Nanobody variants against a PadR family transcription regulator

A tryptophan on a beta strand marks this binding site, which also includes helical tyrosines, glutamates and a pair of lysines. The target is a transcription regulator PadR N-terminal domain-containing protein from Eubacteriales, and the binder is a nanobody. Every structure here is modelled, and every effect on binding is computed from those models rather than measured.

Target sequence: MESRFAQQLKKGVLDMVVLRLICERDTYGYELLQELEKKGESFFRLKEGTLYPVLYRLEDNGLIRASWKTGEGRVSPKKYYQITEDGKRVLEEYQEIWERFSACVDRLCGEEGK

Starting nanobody: EVQLVESGGGLVQPGGSLTLSCAASGFSSRDIVEAWYRQAPGKKRELVAGIDNRGSAIYMDSVKGRFTISRDNAKNSVYLQMNSLRAEDTAVYYCARFPPGDLGENNVEHWGQGTLVTVSS

Predicted complex (target, then binder):
């Protein structure tokens, strides 16, 4: 069972991480789940019930856009997500905040500062 | 238990219009995607249109501009407005529910019983 601390950390950054992956390329829900697990080294192993509320929040805030796309050949339509211009701007802001935050935490927790 | 009940099928002349309804009971998931499939006599079942829980719709090319899918979440219902009907639109129309993200027939969680639409010359 994952600790409450780890759960809280994931909740705090999940929107940024999902938004970053969509910024790297247009993608759909199943592919996002696989990438989160792969790049997060299983730390970010999510279920659809956790991922889709994040996607809806990002969409409601205008940071990503969804559209149905039919793949090459006779592939069934899948719902793809694409980052918006507002999404790119917000992602940069989130990453700047994260960099400052993590540096402060490291300093306070006894890391050799600078 | 989920039940999907289609209605609104019938006989109509070419160029006419029909509205199909799909009323659902028993399912509470907000992540549901709904679609209309149809099966003409002697043919395989095919996607017509789909709509997600947020109102985003997709249409197959042969119905674009003629058909409109919509949903009313308060009534737990999905509608297919069919305009400018043609003989080739004759089929049994089924509504179907899907988990989010993929409208492939292999992903259908529930099928309705079907409603017949006949476009006669």
């Amino acid at each position: 069972m994952e600790s409450r601390f780890a759960q809280q950390l994931k909740k705090g950054v999940l929107d940024m991480v999902v938004l970053r992956l969509i910024c790297e390329r247009d993608t759909y829900g199943y592919e996002l789940l696989q990438e989160l697990e792969k790049k997060g080294e299983s730390f970010f192993r999510l279920k659809e019930g956790t991922l889709y509320p994040v996607l809806y929040r990002l969409e409601d805030n205008g940071l990503i856009r969804a559209s149905w796309k039919t793949g090459e050949g006779r592939v069934s339509p899948k719902k793809y997500y694409q980052i918006t211009e507002d999404g790119k701007r917000v992602l940069e802001e989130y990453q700047e905040i994260w960099e400052r935050f993590s540096a402060c935490v490291d300093r306070l927790c006894g890391e050799e500062g600078k | 238990e989920v039940q999907l009940v289609e209605s609104g099928g019938g006989l109509v002349q070419p160029g006419g219009s029909l509205t199909l309804s799909c009323a659902a009971s028993g399912f509470s998931s907000r992540d549901i995607v709904e679609a209309w499939y149809r099966q003409a006599p002697g043919k395989k079942r095919e996607l017509v249109a789909g709509i997600d829980n947020r109102g985003s719709a997709i249409y197959m090319d042969s119905v674009k501009g003629r058909f409109t899918i919509s949903r009313d979440n308060a009534k737990n219902s999905v509608y297919l407005q069919m305009n400018s009907l043609r003989a080739e639109d004759t089929a049994v129309y089924y509504c179907a529910r899907f988990p989010p993200g993929d409208l492939g027939e292999n992903n259908v969680e529930h099928w309705g019983q079907g409603t017949l639409v006949t476009v006669s010359s």

Numbering is sequential along each chain and follows no antibody scheme. All substitutions are in the nanobody, whose binding loops are CDR1, CDR2 and CDR3. Each design is made from and compared with the working design, the best so far, which is at first the starting nanobody.

What happens with D52W and R54H in CDR2? Prediction: The design underperforms severely in silico and is dropped. Binder Asp52 originally lies against target Trp68 and forms a salt bridge with Lys79, while binder Arg54 meets target Tyr56 and pairs with Glu59 and Asp60. The variant cannot be placed reliably on the target. Losing complementary charges may be responsible, as may the bulk of tryptophan.

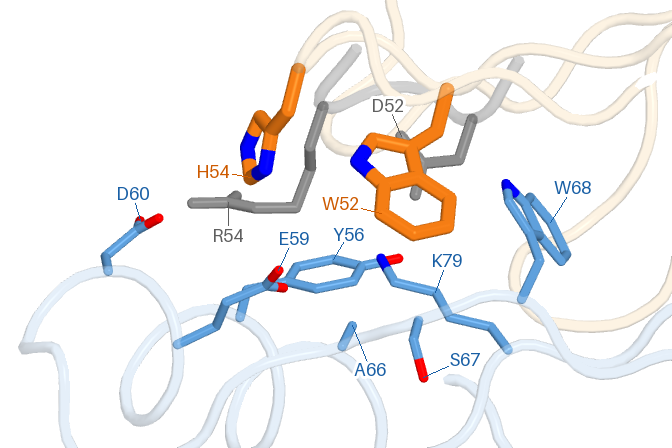
D52W and R54H are shown with old side chains in gray, new ones in orange and target residues, including Glu59, Asp60, Trp68 and Lys79, in blue. Each close-up shows one of several predicted models, with close polar atoms joined by dashes; the description keeps to bonds found in a majority of the models.

How does P100V in CDR3 fare? Prediction: It outperforms the start in silico and becomes the working design. Proline touches target Tyr52, and valine keeps that contact while also reaching target Glu48. The branched side chain, or a backbone freed from proline's ring, may fit this helical surface better.

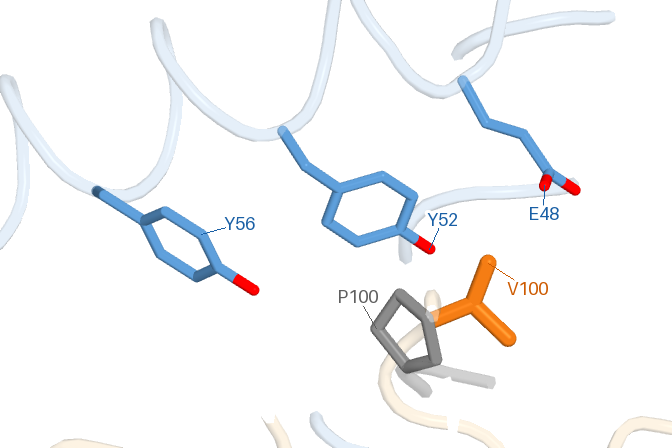
P100V is shown beside target Glu48, Tyr52 and Tyr56.

What do V33P in CDR1 and L103K in CDR3 do? Prediction: The pair is expected to be highly damaging and is not kept. Both original side chains rest against target Trp68, and binder Leu103 also contacts target Pro77, with a hydrogen bond between their backbones. No dependable binding arrangement emerges afterward. Proline may distort its loop, and charged lysine seems poorly suited to these rings.

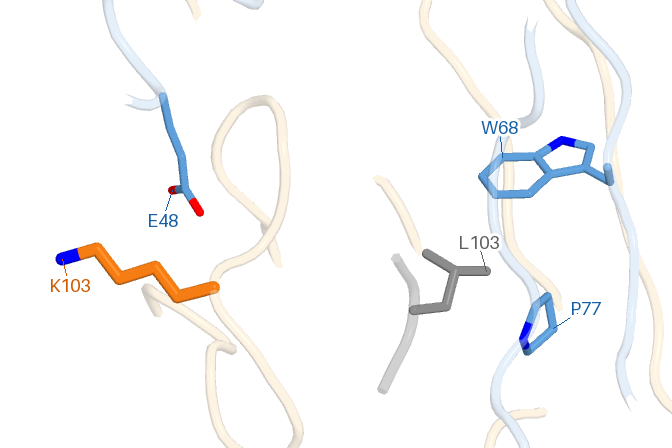
L103K is laid onto the earlier design's pose, near target Trp68 and Pro77.

What follows from D31T in CDR1 and A57V in CDR2? Prediction: They are tolerated in silico without gain, so the working design stays. Binder Asp31 touches target Tyr56 and sits near the like charge of Asp60. Threonine removes that charge and makes a backbone hydrogen bond with Tyr56, but binder Arg54 loses its salt bridge to target Glu59. Binder position 57 only grazes target Trp68 either way.

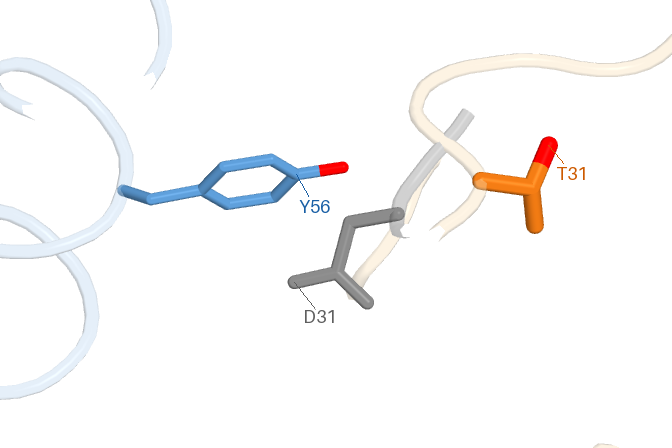
D31T is shown next to target Tyr56.

How do D31L and L103Y compare with the working design? Prediction: They underperform by a wide margin in silico and are discarded. The modelled complex is too uncertain to show what replaces the old contacts with target Tyr56, Trp68 and Pro77. Binder Leu103 has again been replaced in a poor design, which suggests that it matters, although neither design isolates it.

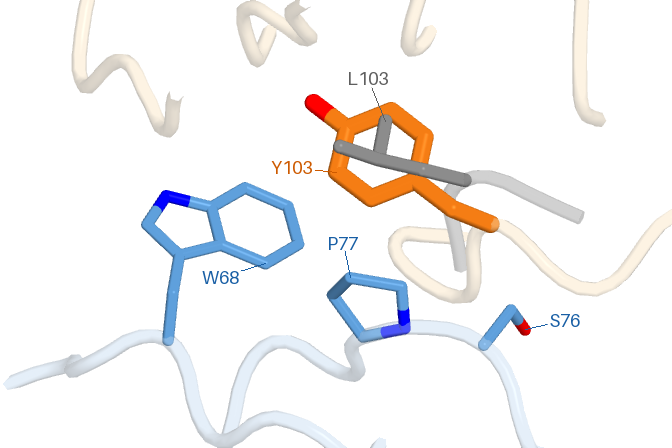
L103Y is shown with target Trp68, Ser76 and Pro77.

What does D31F do alone? Prediction: It makes no appreciable difference in silico and is not carried forward. Phenylalanine trades aspartate's contact with target Tyr56 for contacts with Tyr52 and Pro53, and removes the like charge near Asp60. Relieving that repulsion is apparently not enough to guarantee a gain.

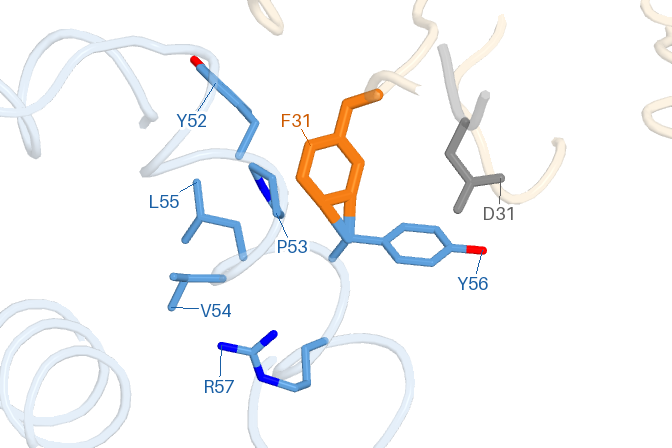
D31F is shown near target Tyr52, Pro53 and Tyr56.

What comes of D31V and V33L in CDR1? Prediction: The pair is expected to be advantageous, and both enter the working design. Binder Val31 only brushes target Tyr56 but carries no charge near Asp60, and binder Leu33 keeps valine's contact with target Trp68. Between them, binder Ile32 now meets target Tyr52 and Tyr56, while binder Ser56 gains a hydrogen bond to Trp68. The loop may sit better against the aromatic surface, but neither substitution can take the credit alone.

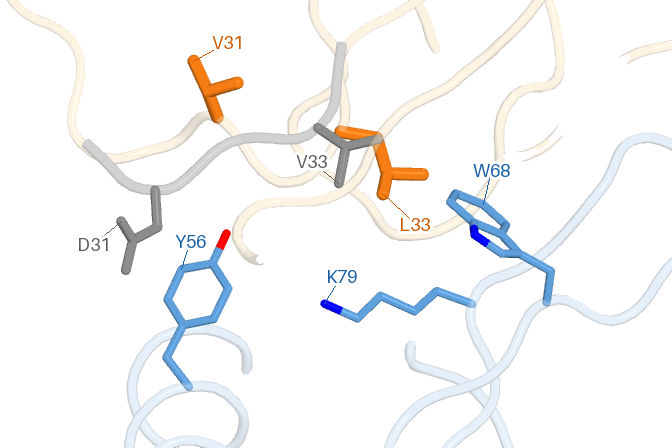
V33L and D31V are shown with target Tyr56, Trp68 and Lys79.

How do V100T and D102E in CDR3 fare? Prediction: This design underperforms in silico and is set aside. Threonine touches target Glu48 as valine does, though it is more polar. Binder Asp102 has a hydrogen bond to target Ser76 and a salt bridge with Lys78, whereas glutamate merely lies against Lys78. Its extra carbon may carry the charge out of position.

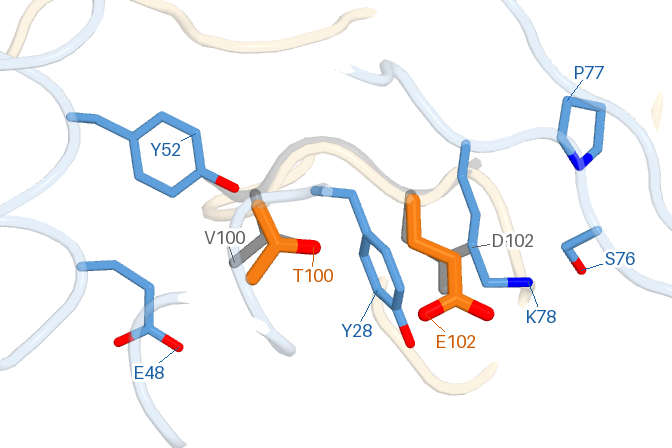
D102E and V100T are shown near target Glu48, Ser76 and Lys78.

What is the effect of R54H with G101Q? Prediction: The combination is expected to be damaging and is not kept. Histidine replaces arginine's salt bridges to target Glu59 and Asp60 with a hydrogen bond to Glu59. In CDR3, glutamine retains glycine's backbone bond to target Lys79, loses the one to Tyr52, and lies among Tyr28, Tyr52, Lys79 and Tyr81, hydrogen bonding to Tyr81. However, binder Val100 leaves target Glu48, and binder Asn53 loses its bond to Lys79. The losses may outweigh the added contacts.

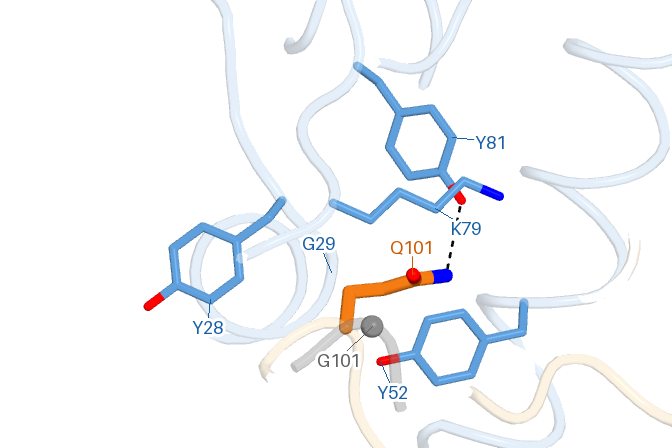
G101Q is shown among target Tyr28, Tyr52, Lys79 and Tyr81.

What happens with I58V in CDR2 and P99G in CDR3? Prediction: The design is about level in silico, and the working design stands. Valine reaches target Trp68 and Pro77 as isoleucine does, and binder position 99 has only glancing contact with target Glu48 and Tyr52 before and after.

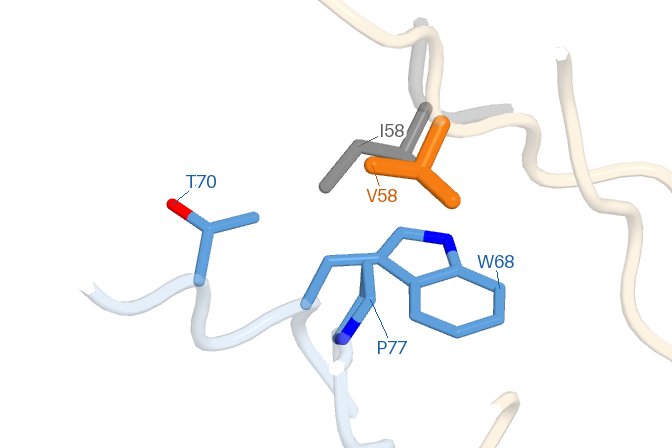
I58V is shown against target Trp68, Thr70 and Pro77.

What do A57I and V100E bring? Prediction: They underperform in silico and are dropped. Binder position 57 remains at the fringe of target Trp68. Glutamate gives up valine's close contact with target Glu48 and only skims Tyr30, Glu48 and Tyr52, while several CDR1 and CDR2 contacts rearrange. A negative charge plausibly fits badly on this aromatic and acidic patch.

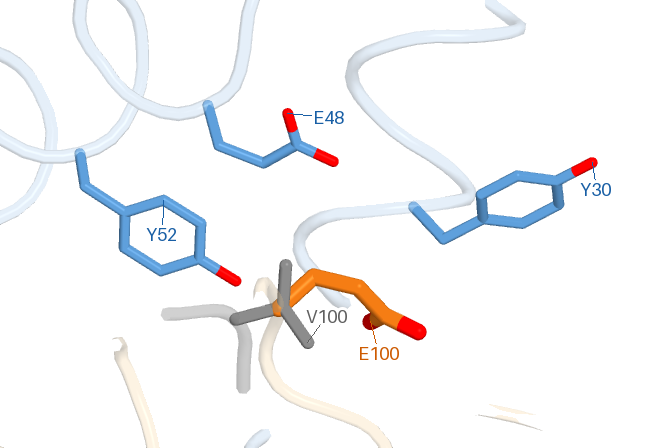
V100E is shown near target Tyr30, Glu48 and Tyr52.

How do R54P and V100L fare? Prediction: Together they outperform the working design in silico, and both are carried forward. Where valine meets only target Glu48, leucine nestles among target Gly29, Tyr30, Leu33, Glu48, Leu51 and Tyr52. Proline gives up arginine's salt bridges and rests on target Tyr56, and binder Val31 and Leu33 gain contact with Tyr52 as binder Ile32 withdraws. Filling a largely nonpolar pocket between helices is a likely explanation, though the substitutions are not tested separately.

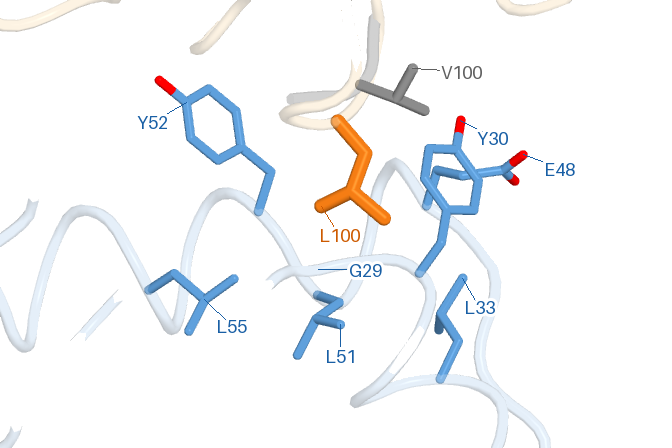
V100L is shown among target Gly29, Tyr30, Leu33, Glu48, Leu51 and Tyr52.

What follows from D52E and S56D in CDR2? Prediction: The computed effect is strongly damaging, so neither is kept. Glutamate preserves aspartate's salt bridge with target Lys79. Binder Asp56 also pairs with that lysine and, like the serine before it, hydrogen bonds with target Trp68. Yet both acids lie near target Glu59, and binder Pro54 loses contact with target Tyr56. Crowded negative charge may cost more than the added salt bridge returns.

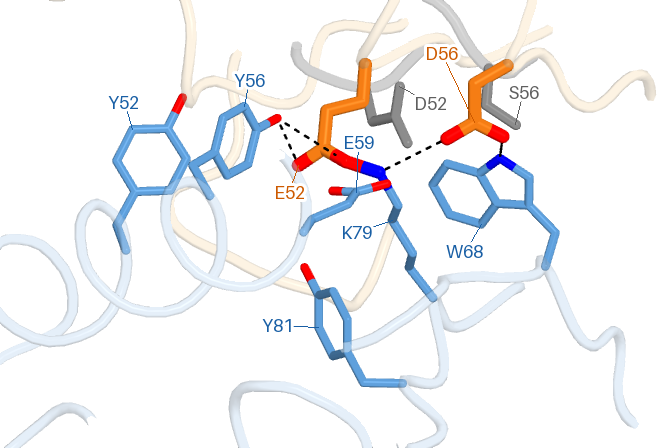
D52E and S56D are shown with target Tyr56, Glu59, Trp68 and Lys79.

What does I58V do on its own? Prediction: It is expected to be tolerated, with no advantage, and isoleucine stays. The shorter valine loses target Thr70 but still covers Trp68 and Pro77, suggesting that the Thr70 contact adds little.

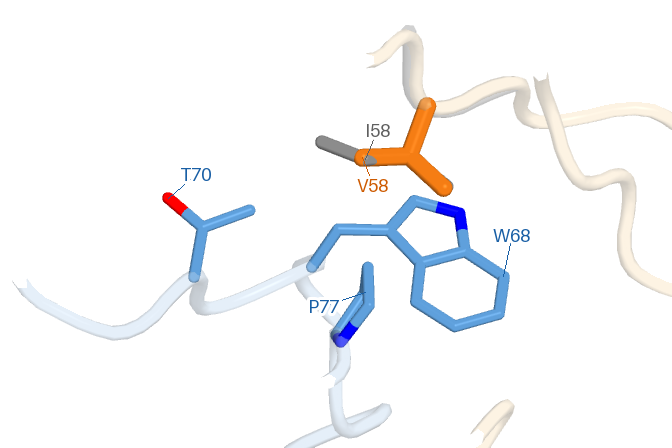
I58V is shown beside target Trp68, Thr70 and Pro77.

How do L33D and I58M compare? Prediction: They roughly match the working design in silico and are not adopted. Binder Leu33 touches target Tyr52 and Trp68, whereas aspartate leaves Trp68 and adds a hydrogen bond to Tyr52, which may compensate. Methionine, like valine, keeps target Trp68 and Pro77 without Thr70.

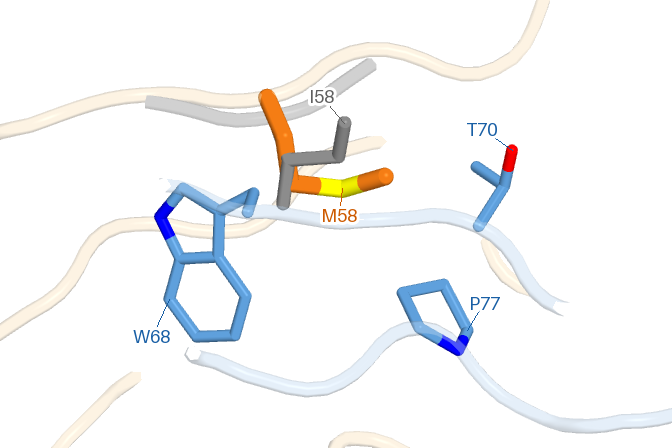
I58M is shown with target Trp68, Thr70 and Pro77.

What comes of L100I and N107M in CDR3? Prediction: The design underperforms heavily in silico and is discarded. Of the pocket that leucine occupies, isoleucine retains only target Glu48, and methionine loses asparagine's contact with target Tyr30. Binder Val31 and Leu33 also slip off target Tyr52. Isoleucine branches next to the backbone, as valine and threonine do, and that shape may keep all three out of the pocket, although N107M could share the blame.

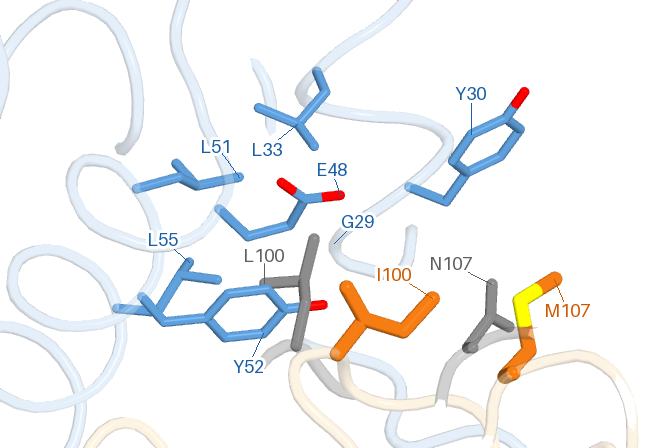
L100I and N107M are shown near target Tyr30, Leu33, Glu48, Leu51 and Tyr52.

What is the effect of I32V in CDR1 with P99A in CDR3? Prediction: The pair is expected to be very damaging and is not kept. Binder position 32 only grazes target Tyr52, and position 99 touches target Glu48, both before and after. Elsewhere, binder Pro54 and Ile58 lose target Tyr56 and Thr70 respectively, and binder Gly104 gains a backbone bond to target Ser76. These contacts do not explain so large a drop.

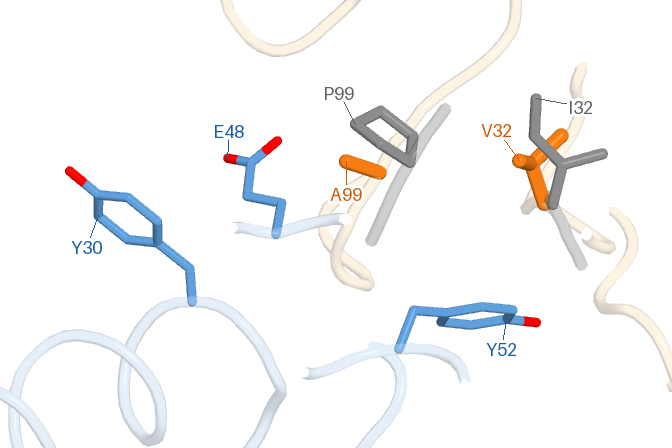
P99A and I32V are shown with target Tyr30, Glu48 and Tyr52.

The best design overall carries D31V, V33L, R54P and P100L relative to the start. It far outperforms the starting nanobody in silico, and its interface is modelled with confidence.

Final nanobody: EVQLVESGGGLVQPGGSLTLSCAASGFSSRVILEAWYRQAPGKKRELVAGIDNPGSAIYMDSVKGRFTISRDNAKNSVYLQMNSLRAEDTAVYYCARFPLGDLGENNVEHWGQGTLVTVSS

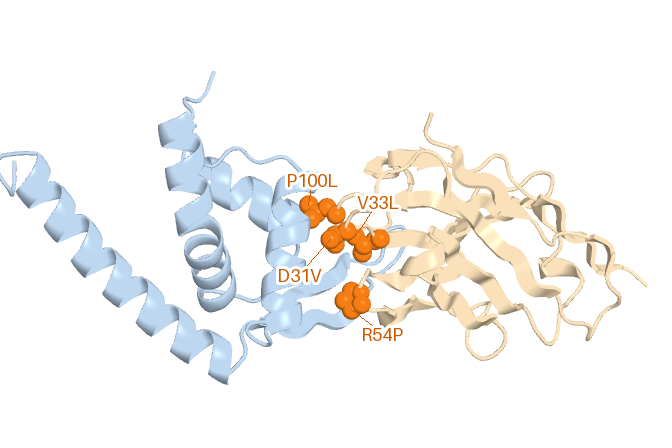
The whole final complex is shown with the target in pale blue, the binder in pale orange and side chains that differ from the start as orange spheres.

On the target's helices, the predictions favor leucine at binder position 100, reaching into the pocket lined by target Tyr30, Leu33, Leu51 and Tyr52. Nearby, binder Val31, Leu33 and Pro54 cover target Tyr52, Tyr56 and Trp68 with modest nonpolar side chains, although positions 31 and 33 also tolerate polar ones.

Along the strands, the favored designs place binder Leu103 and Ile58 against target Trp68 and Pro77, with valine or methionine also acceptable at 58. They retain binder Gly101, whose backbone pairs with target Lys79, and the short acids Asp52 and Asp102 opposite target Lys79 and Lys78 respectively.

The warnings all come from paired substitutions, so each is tentative. The predictions argue against a charged side chain or one branched next to the backbone at binder position 100, lysine or tyrosine at 103, tryptophan at 52, extra negative charge near target Glu59, and trimming binder Ile32 and Pro99 together.